# Meeting an exposed strand edge with charged residues around it

This site poses a two-part chemical problem. Its middle is a stretch of strand with backbone groups to pair and mostly nonpolar side chains to cover, while its rim carries acidic and basic groups that need opposite charges. A binder has to satisfy both at once. The target is a bacterial nucleotidyltransferase family protein, part of a family whose members transfer nucleotides onto other molecules.

Target sequence: MPVNPDFKDLLHLLNSGQVKYLVVGAYAVMHYTEPRYTKDVDFWVAADSENAQKVYNALKKFGAPVHNASPEDFTNSELVYQIGVEPNRIDVLMGIEGVDFQKAWKNKTVGTYGGEKFYLLGIKDLIRTKKIANRPQDKLDLEVLKLVLKKKKAK

Starting binder, 70 residues: RRPWMIAMPRDAREPMDYIVAFVDPDGDVVDEFRLEDVDPDDIPDEERVRAAFARGFVVQVWPPGSERLQ

Structure prediction before any mutation:
Amino acid sequence: MPVNPDFKDLLHLLNSGQVKYLVVGAYAVMHYTEPRYTKDVDFWVAADSENAQKVYNALKKFGAPVHNASPEDFTNSELVYQIGVEPNRIDVLMGIEGVDFQKAWKNKTVGTYGGEKFYLLGIKDLIRTKKIANRPQDKLDLEVLKLVLKKKKAK
Amino acid sequence: RRPWMIAMPRDAREPMDYIVAFVDPDGDVVDEFRLEDVDPDDIPDEERVRAAFARGFVVQVWPPGSERLQ
């Protein structure tokens, strides 16, 4: 699967800024399953004030138009910031229904993307997010993730 | 190529009416209007919104009857 240079650049900035983030959504699903075409990457960030400052700094270095925002804007669990880098989109989320960030962080998976470190939601937490979201694509992802989990436990 | 940004409620996912505001680099709201029966995933593709991105405006989106996001 070809590497998106904008996603790689943001990953580098998040990692070098020591941001606590977890990749969720389609890019997390593809880590456990198979590559598929998607234009979106979803970053779930810890919403505490210290991490929010680091998120703000990373997005500023990325070139996102945060000029009229403040670090406090990245502590609000009810918002998503959608950042477009044509033809792709990056979502920054400060909360996910039904999942606690600190617990998910302890159970995270580490992968690589284009040579960059890639922190992502652990498979059990990813399954939980799909069960709660329960949209048509989430139901499809859930079935594949359950098969992957069953294969790992078959011994 | 310049990144654009939209702030919206985490749960704004279904087609409905949405209020859209354009915020300039100084933080001033320079336009506010209603889009009727739109999929929020399509809002960045609206001609008016794309023109705002080209001017460096940030976009805020929220459902009618809710408070504007800050």
């Amino acid at each position: 699967m070809p590497v998106n240079p904008d996603f790689k650049d943001l990953l580098h900035l998040l990692n070098s800024g020591q941001v606590k983030y977890l990749v969720v959504g389609a890019y997390a699903v593809m880590h456990y399953t198979e590559p598929r075409y998607t234009k979106d990457v979803d970053f779930w960030v810890a919403a505490d004030s210290e991490n929010a400052q680091k998120v703000y700094n990373a997005l500023k270095k990325f070139g996102a138009p945060v000029h009229n925002a403040s670090p406090e804007d990245f502590t609000n669990s009810e918002l998503v910031y959608q950042i477009g880098v044509e033809p792709n989109r990056i979502d920054v989320l400060m909360g996910i229904e039904g999942v606690d960030f600190q617990k998910a962080w302890k159970n995270k998976t580490v992968g690589t993307y284009g040579g960059e470190k890639f922190y992502l939601l652990g498979i059990k937490d990813l399954i939980r997010t799909k069960k709660i979201a329960n949209r048509p694509q989430d139901k499809l992802d859930l079935e594949v993730l359950k098969l992957v989990l069953k294969k790992k436990k078959a011994k | 190529r310049r990144p654009w940004m939209i702030a919206m409620p985490r749960d704004a996912r279904e087609p409905m009416d949405y209020i859209v505001a354009f915020v300039d680099p100084d933080g001033d709201v320079v336009d506010e209007f209603r889009l009727e029966d739109v999929d929020p995933d399509d809002i960045p593709d609206e001609e008016r919104v794309r023109a705002a991105f080209a001017r460096g405006f940030v976009v805020q989106v929220w459902p009618p009857g809710s408070e504007r996001l800050q």

The target strand runs from Leu79 to Val85, with Glu78, Glu86 and Arg89 nearby and a loop at Gly63 to Asn68 alongside. The binder lays its first strand, Trp4 to Pro9, against it. The backbones of Trp4, Ile6 and Met8 hydrogen-bond with target Gly84, Gln82 and Val80. The structures here are computed, and every effect on binding comes from a structure prediction model's scoring of the interface, not from an experiment.

The starting binder is the first baseline. Each candidate is compared with the baseline of the moment.

## Candidate 1

How would P3L, M5F, P9Q and R10Q together change the interaction with the target?

They are predicted to weaken it greatly, so the baseline stays. In the baseline, binder Arg10 forms a salt bridge with target Glu78, and its side chain hydrogen-bonds to the backbones of Ser77 and Gly95. Met5 covers Pro65, Val66, Tyr81 and Ile83. The model finds no reliable placement for the edited binder, so there are no new contacts to read. One likely factor is that Gln10 is neutral and cannot replace the salt bridge, though four edits share the result.

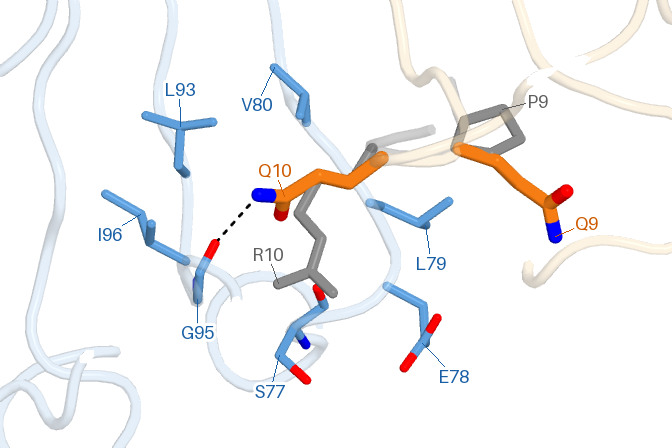
Close-up of R10Q and P9Q near target Ser77, Glu78, Leu79, Val80 and Gly95, with the old side chains gray, the new ones orange and the target's residues blue. In every panel, a dashed line is a polar contact in that particular model; some don't hold up in repeat predictions, and the text doesn't count them.

## Candidate 2

Will R1Q, M5F, V23D and D41R let the binder engage the target more strongly?

No, much less strongly, by the model's estimate, and the baseline is unchanged. Before the edits, Arg1 lies against target Glu86, Met5 fills the patch around Tyr81 and Ile83, and the backbone of Asp41 hydrogen-bonds to Arg89. Afterwards the pose is too uncertain to show what replaces them. D41R may contribute, since it brings a positive charge towards the target's positive Arg89. M5F appears in a failing set again, but still not alone.

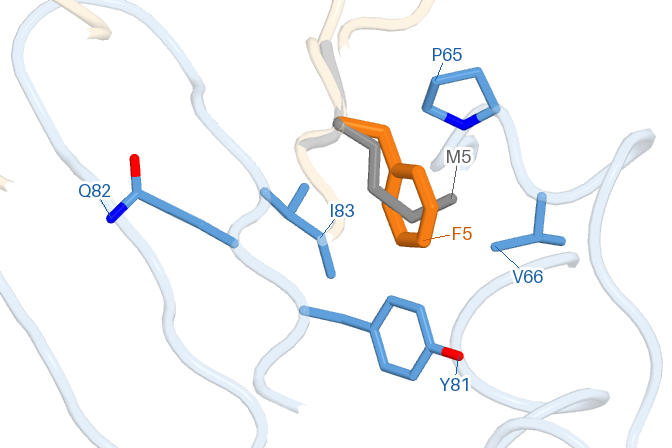
Close-up of M5F beside target Pro65, Val66, Tyr81, Gln82 and Ile83.

## Candidate 3

How is the thermodynamic favourability of binding affected by I6L, M8T, R13Y and D41E?

It is predicted to go down, by a plain rather than a drastic margin, and the edits are dropped. The strand pairing survives: residues 6 and 8 keep their backbone hydrogen bonds to Gln82 and Val80, and residue 41 keeps its own to Arg89. Leu6 even gains contact with Gln82. What disappears is the side-chain cover that Met8 gives Val80, probably because threonine is shorter and more polar. Tyr13 also touches Arg135 less than Arg13 does.

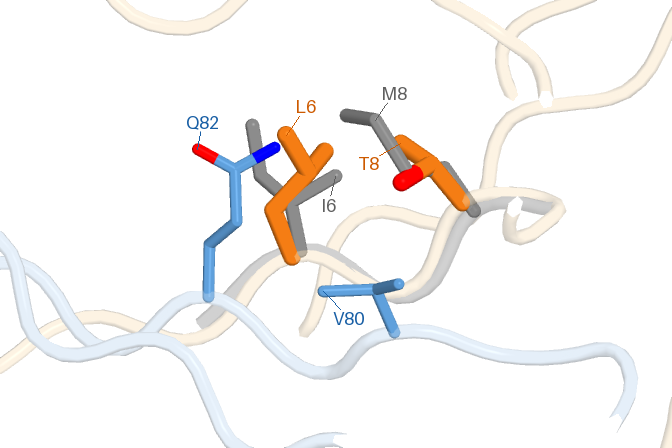
Close-up of M8T and I6L beside target Val80 and Gln82.

## Candidate 4

Is the variant with R1K, W4E, R10H and D41E a stronger binder than the baseline?

No, it is predicted to be far weaker, and the baseline holds. Trp4 starts out against Gln82, Ile83, Gly84 and Arg89, a broad contact in the middle of the site. The model has no dependable pose once the four edits are in. Glutamate is much smaller than tryptophan and charged, so W4E plausibly gives up much of that cover, but R10H also disturbs the partner of Glu78, and the two cannot be separated here.

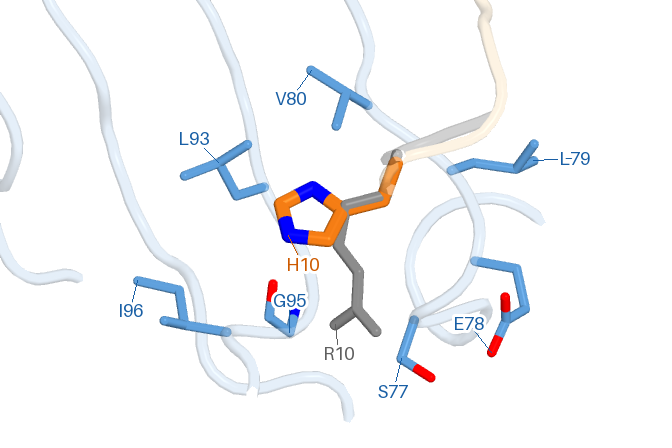
Close-up of R10H near target Ser77, Glu78, Leu79, Val80 and Gly95.

## Candidate 5

Suppose M8D and Q70E are introduced. What happens to binding?

Binding is predicted to decrease sharply, so neither edit is kept. Met8 rests on target Val80, while Gln70, near the binder's end, makes only slight contact with Asp73 and Leu79. The edited complex is not placed with confidence. A likely reason is that M8D sets a short, charged side chain against a nonpolar valine, although Q70E also adds a negative charge near Asp73.

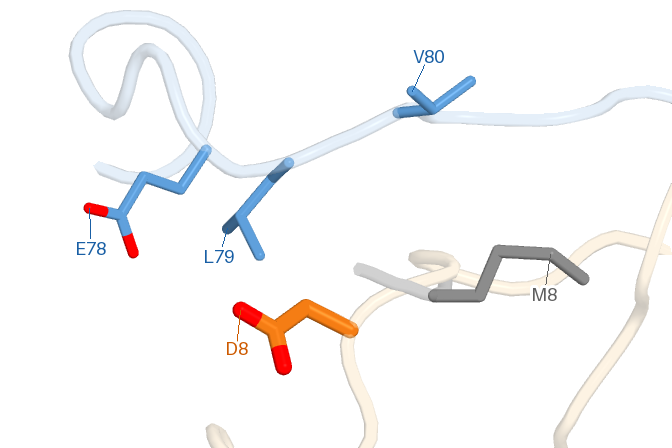
Close-up of M8D beside target Glu78, Leu79 and Val80.

## Candidate 6

How would R10Q and D24N change the interaction with the target?

They are predicted to weaken it greatly, and the baseline stays. This time the pose can be read. Gln10 keeps the backbone pairing with Glu78 and a side-chain hydrogen bond to the backbone of Gly95, but the salt bridge with Glu78 is gone. Asn24 loses the backbone hydrogen bond to Asn68, and Asp45 loses its salt bridge with Arg89. Gln10 is polar enough to hydrogen-bond but has no charge to offer Glu78, which probably accounts for part of the drop.

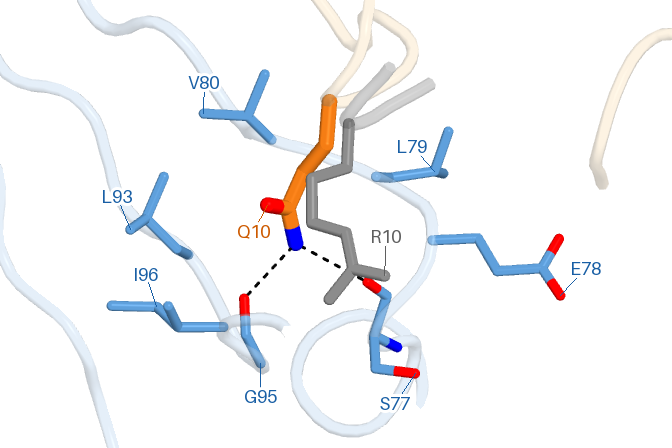
Close-up of R10Q near target Ser77, Glu78, Leu79, Val80 and Gly95.

## Candidate 7

Will P3W, P25S, P44E and R50Y let the binder engage the target more strongly?

No, about as strongly, according to the prediction, so the baseline is retained. The contacts shift a good deal. Trp3 spreads from Gly63 and Val85 onto Phe62, Ala64, Pro65 and Ile83, and Glu44 forms salt bridges with target Lys39 and Arg89. Against that, Tyr50 cannot keep Arg50's salt bridge with Glu86, and Asp45 loses its own with Arg89, although Asp41 gains one there. Gains and losses seem to offset each other.

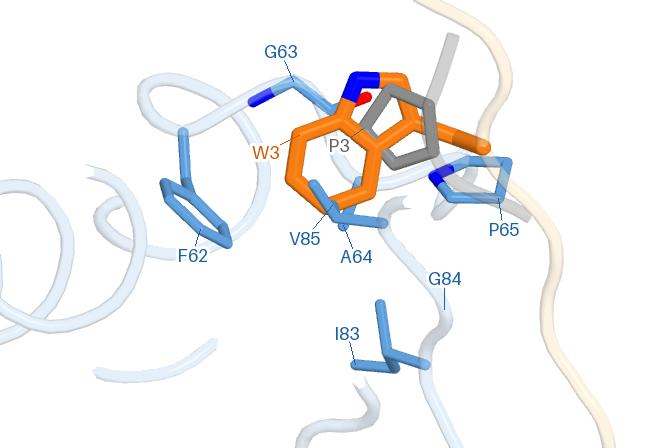
Close-up of P3W among target Phe62, Gly63, Ala64, Pro65, Ile83 and Val85.

## Candidate 8

How is the thermodynamic favourability of binding affected by R10A, R13K, D45F and V58A?

It is predicted to go down by a large margin, and the baseline is untouched. Two salt bridges are at stake, Arg10 with Glu78 and Asp45 with Arg89, along with Val58's contact with Pro65. The resulting pose is not trustworthy enough to describe. Alanine and phenylalanine are both uncharged, so neither salt bridge can form, which is a reasonable but unisolated explanation.

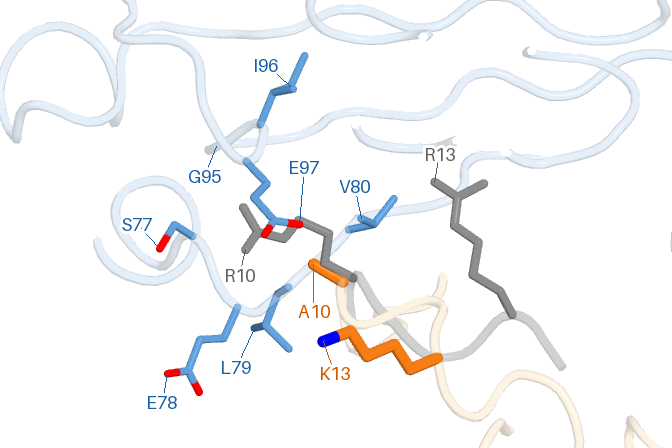
Close-up of R10A and R13K near target Ser77, Glu78, Val80, Gly95 and Glu97.

## Candidate 9

Is the variant with A7V and M8F a stronger binder than the baseline?

Yes, it is predicted to be stronger, and both edits are carried forward into a new baseline. Ala7 touches only Tyr81, whereas Val7 reaches Leu79 as well. Phe8 keeps the backbone pairing with Val80, and its side chain now lies on Gln82. The likely gain is extra nonpolar surface along the strand, but the pair is tested together, so neither edit can claim the credit.

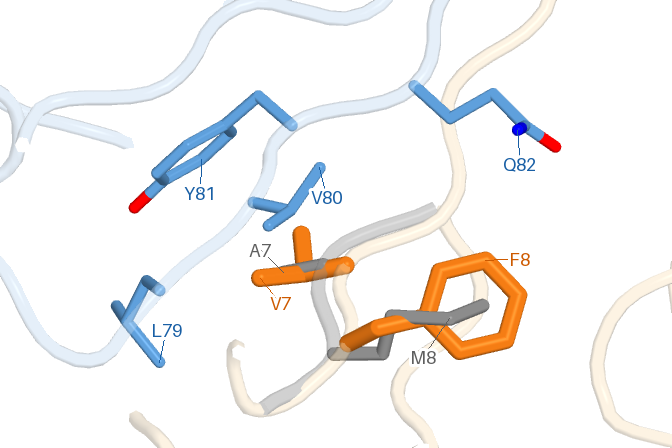
Close-up of M8F and A7V beside target Leu79, Val80, Tyr81 and Gln82.

## Candidate 10

Suppose R10M and D41E go into this new baseline. What happens to binding?

Binding is expected to stay put, and the baseline is kept. Met10 gives up the salt bridge with Glu78 and the hydrogen bond to Gly95, yet it packs against Leu79, Val80 and Leu93. Glu41 retains the backbone hydrogen bond to Arg89, though it sits near the target's Asp40, a like charge. Methionine's long nonpolar side chain may compensate for the lost charge in a way that glutamine's polar one does not.

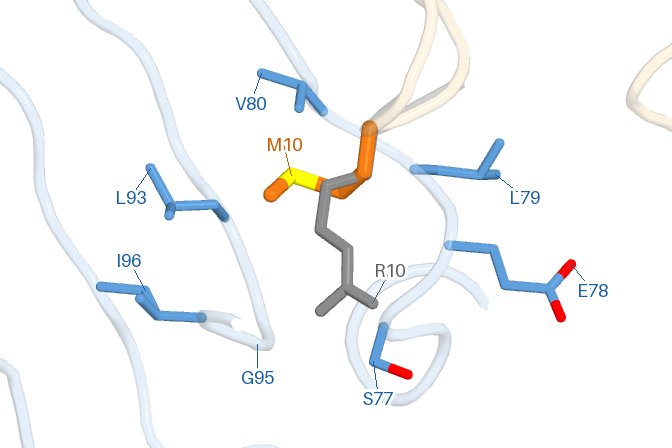
Close-up of R10M near target Glu78, Leu79, Val80, Leu93 and Gly95.

## Candidate 11

How would V7A, F8M, A12L and W62Y change the interaction with the target?

They are predicted to weaken it greatly, so Val7 and Phe8 stay. Ala7 loses Leu79 and keeps only Tyr81, plausibly because it is smaller. Met8 holds the same contacts as Phe8. Elsewhere, Trp4 loses a hydrogen bond to Glu86 and Val58 loses Pro65. Residues 12 and 62 have no steady contact with the target before or after, so the contacts do not fully explain so large a drop.

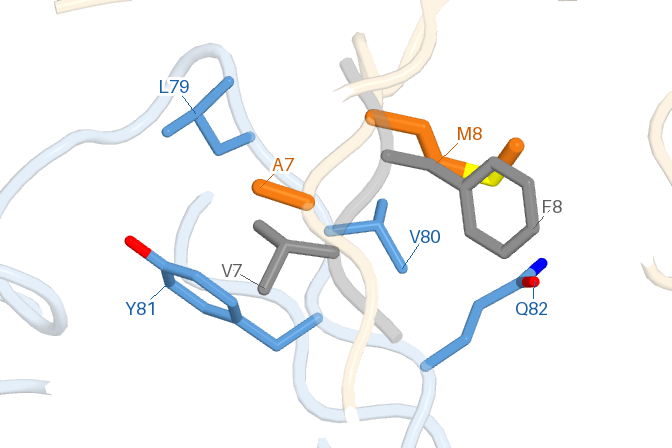
Close-up of F8M and V7A beside target Leu79, Val80, Tyr81 and Gln82.

## Candidate 12

Will M5L, V7R, F8M and W62Y let the binder engage the target more strongly?

No, far less strongly, the model predicts, and the baseline remains. Leu5 still meets Pro65 and Tyr81 but no longer Val66 or Ile83. Arg7 keeps Leu79 and Tyr81 and even adds a hydrogen bond to Tyr81. Pro3 loses both of its contacts, Gly63 and Val85. Leucine's shorter reach is a plausible part of the loss, and the new hydrogen bond evidently does not make up for the whole.

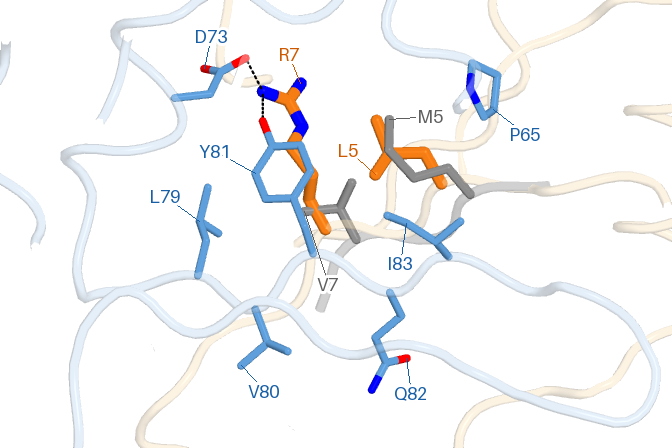
Close-up of M5L and V7R near target Pro65, Leu79, Tyr81 and Ile83.

## Candidate 13

How is the thermodynamic favourability of binding affected by V7Y and R13Y?

It is predicted to go down steeply, and neither edit is adopted. Val7 sits on Leu79 and Tyr81, while Arg13 lies against Arg135, a like charge, with a backbone hydrogen bond to it. No settled pose emerges for the edited binder. Tyrosine is much bulkier than valine, so it may not fit at position 7, but R13Y changes at the same time.

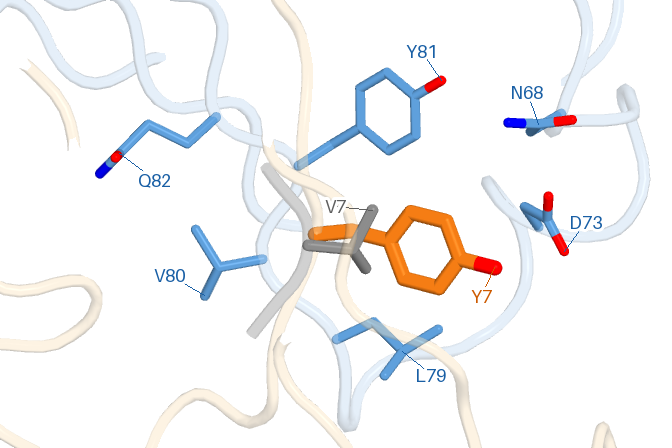
Close-up of V7Y beside target Leu79, Val80, Tyr81 and Gln82.

## Candidate 14

Is the variant with P3F and D45I a stronger binder than the baseline?

No, it is predicted to be much weaker, and the baseline stands. Phe3 actually gains contact with Phe62, Ala64 and Ile83. At the other end of the site, Ile45 touches nothing steadily, and Asp45's salt bridge with Arg89 is lost, as is Pro44's contact with the same arginine. An uncharged side chain cannot pair with Arg89, which may outweigh what the new ring adds.

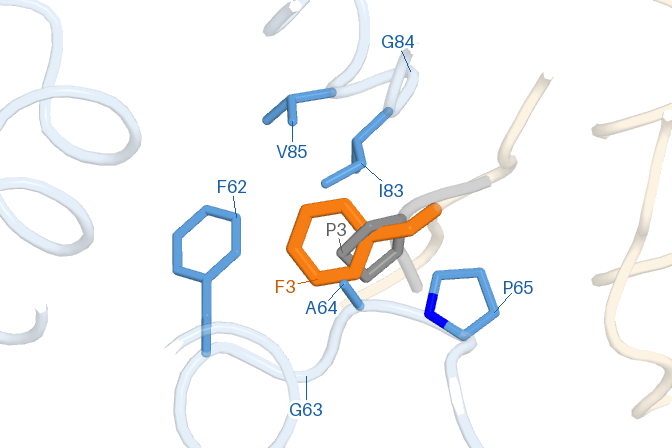
Close-up of P3F among target Phe62, Gly63, Ala64, Ile83 and Val85.

## Candidate 15

Suppose I6M, R13T, P25L and E47P are introduced. What happens to binding?

Binding is predicted to increase, and all four edits join the baseline. The contacts offer only a partial reason. Met6 keeps the backbone pairing with Gln82 but loses side-chain contact there. Leu25 trades contact with His67 for a backbone hydrogen bond to Asn68, and Thr13 barely meets Arg135. Removing a positive charge beside that arginine is one plausible benefit. Residue 47 has no steady target contact in either version, and no single edit can be credited.

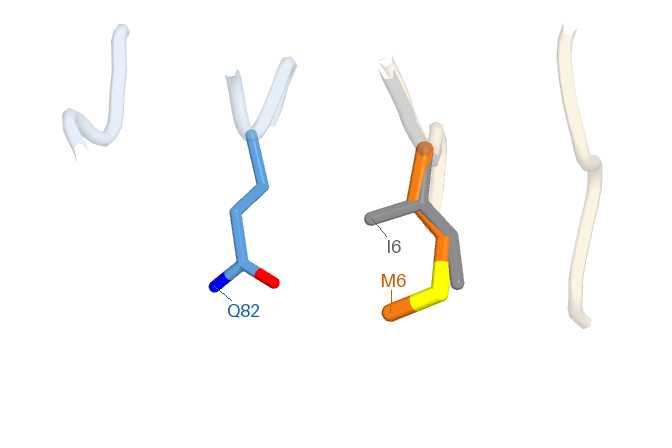
Close-up of I6M beside target Gln82.

## Candidate 16

How would F8W and R10H change the interaction with the target?

They are predicted to weaken it greatly, and the baseline is kept. Trp8 retains everything Phe8 has: the backbone pairing with Val80 and packing on Val80 and Gln82. His10 keeps its backbone pairing with Glu78 and gains Val80, but the salt bridge disappears. Histidine is often uncharged near neutral pH, so it is probably a poorer partner for Glu78. Trp4 also loses Ile83.

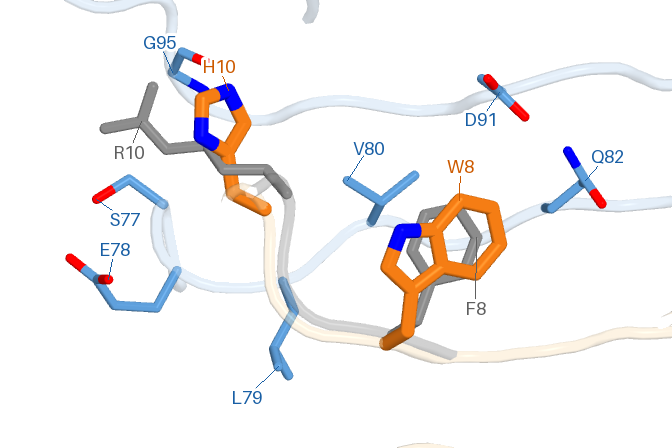
Close-up of R10H and F8W near target Ser77, Glu78, Val80, Gln82 and Gly95.

## Candidate 17

Will F8M, P9D, W62R and S66A let the binder engage the target more strongly?

No, less strongly, by a plain margin in the prediction, so the baseline does not move. Met8 keeps the backbone pairing but loses the packing that Phe8 has on Val80 and Gln82. Arg10 loses its salt bridge with Glu78, perhaps because Asp9 places a competing negative charge beside it. Residues 62 and 66 make no steady contact with the target in either version.

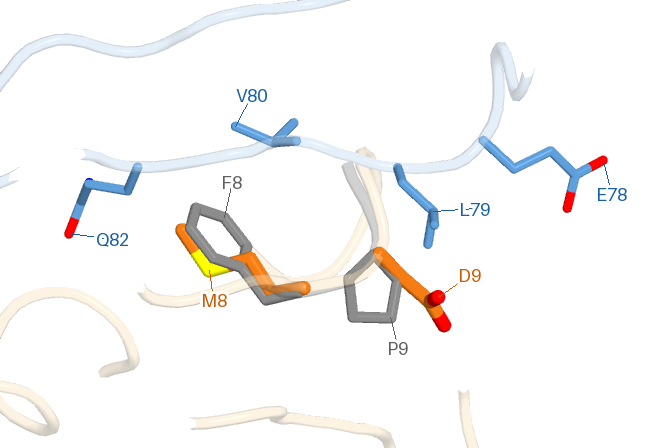
Close-up of F8M and P9D beside target Glu78, Leu79, Val80 and Gln82.

## Candidate 18

How is the thermodynamic favourability of binding affected by M6E, F8L, L25R and L69Y?

It is predicted to go down heavily, and the baseline survives. Met6 and Phe8 pair with Gln82 and Val80 through their backbones, Leu25 does the same with Asn68, and Leu69 covers Leu79. With all four changed, the model cannot place the binder confidently. Leucine lacks phenylalanine's ring and so may cover less at position 8, but the share of each edit is unknown.

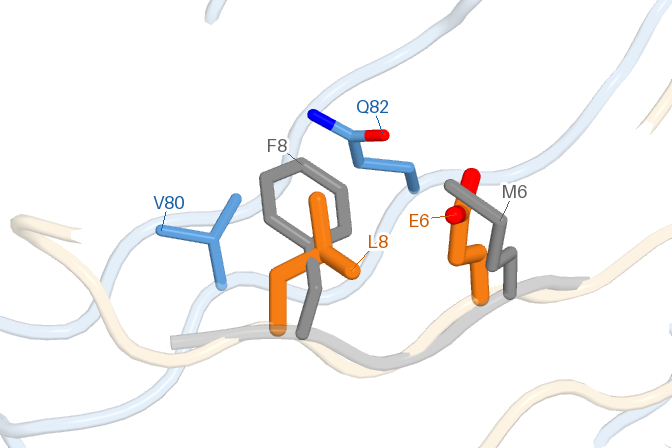
Close-up of F8L and M6E beside target Val80 and Gln82.

## The best design and what the site wants

The best design is the last baseline: the starting binder with I6M, A7V, M8F, R13T, P25L and E47P. It is predicted to bind far better than the start.

Final binder sequence: RRPWMMVFPRDATEPMDYIVAFVDLDGDVVDEFRLEDVDPDDIPDEPRVRAAFARGFVVQVWPPGSERLQ

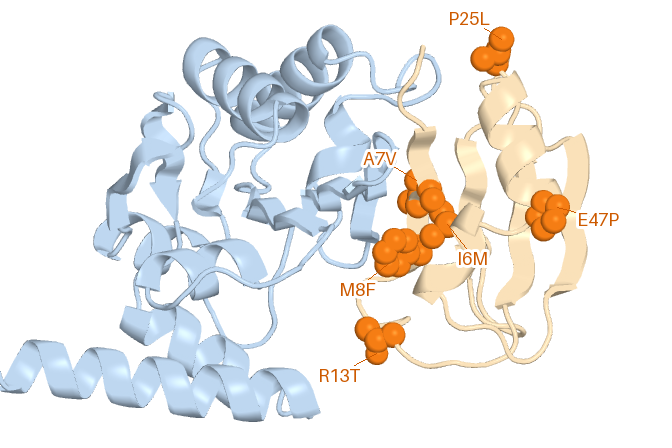
The whole final complex, with the target pale blue, the binder pale orange and the side chains that differ from the start shown as orange spheres.

The predictions favor a binder strand that keeps its backbone pairing with Gly84, Gln82 and Val80 and covers the space between with nonpolar side chains. Pairing alone is not enough, since several weaker candidates retain it.

At position 8, phenylalanine is the best supported choice. Sets with threonine, aspartate, leucine or tryptophan there all fall short, as do those returning to methionine. Position 7 suits valine, and sets with alanine, arginine or tyrosine do worse. Position 5 favors the original methionine over phenylalanine or leucine, and position 4 a broad tryptophan. These readings stay tentative, because each edit was tried alongside others.

Around the rim, charge matters. Arginine at position 10 answers Glu78. Methionine is the one replacement predicted to hold level, while sets with glutamine, histidine or alanine fall well behind. Near Arg89, an acid at position 45 looks valuable, though other acids close by may stand in for it. Position 3 tolerates a large aromatic in one set but not in another, so wider contact there is no guarantee.

What the predictions advise against is a charged side chain facing the nonpolar strand, a neutral polar one opposite Glu78, and the loss of negative charge around Arg89.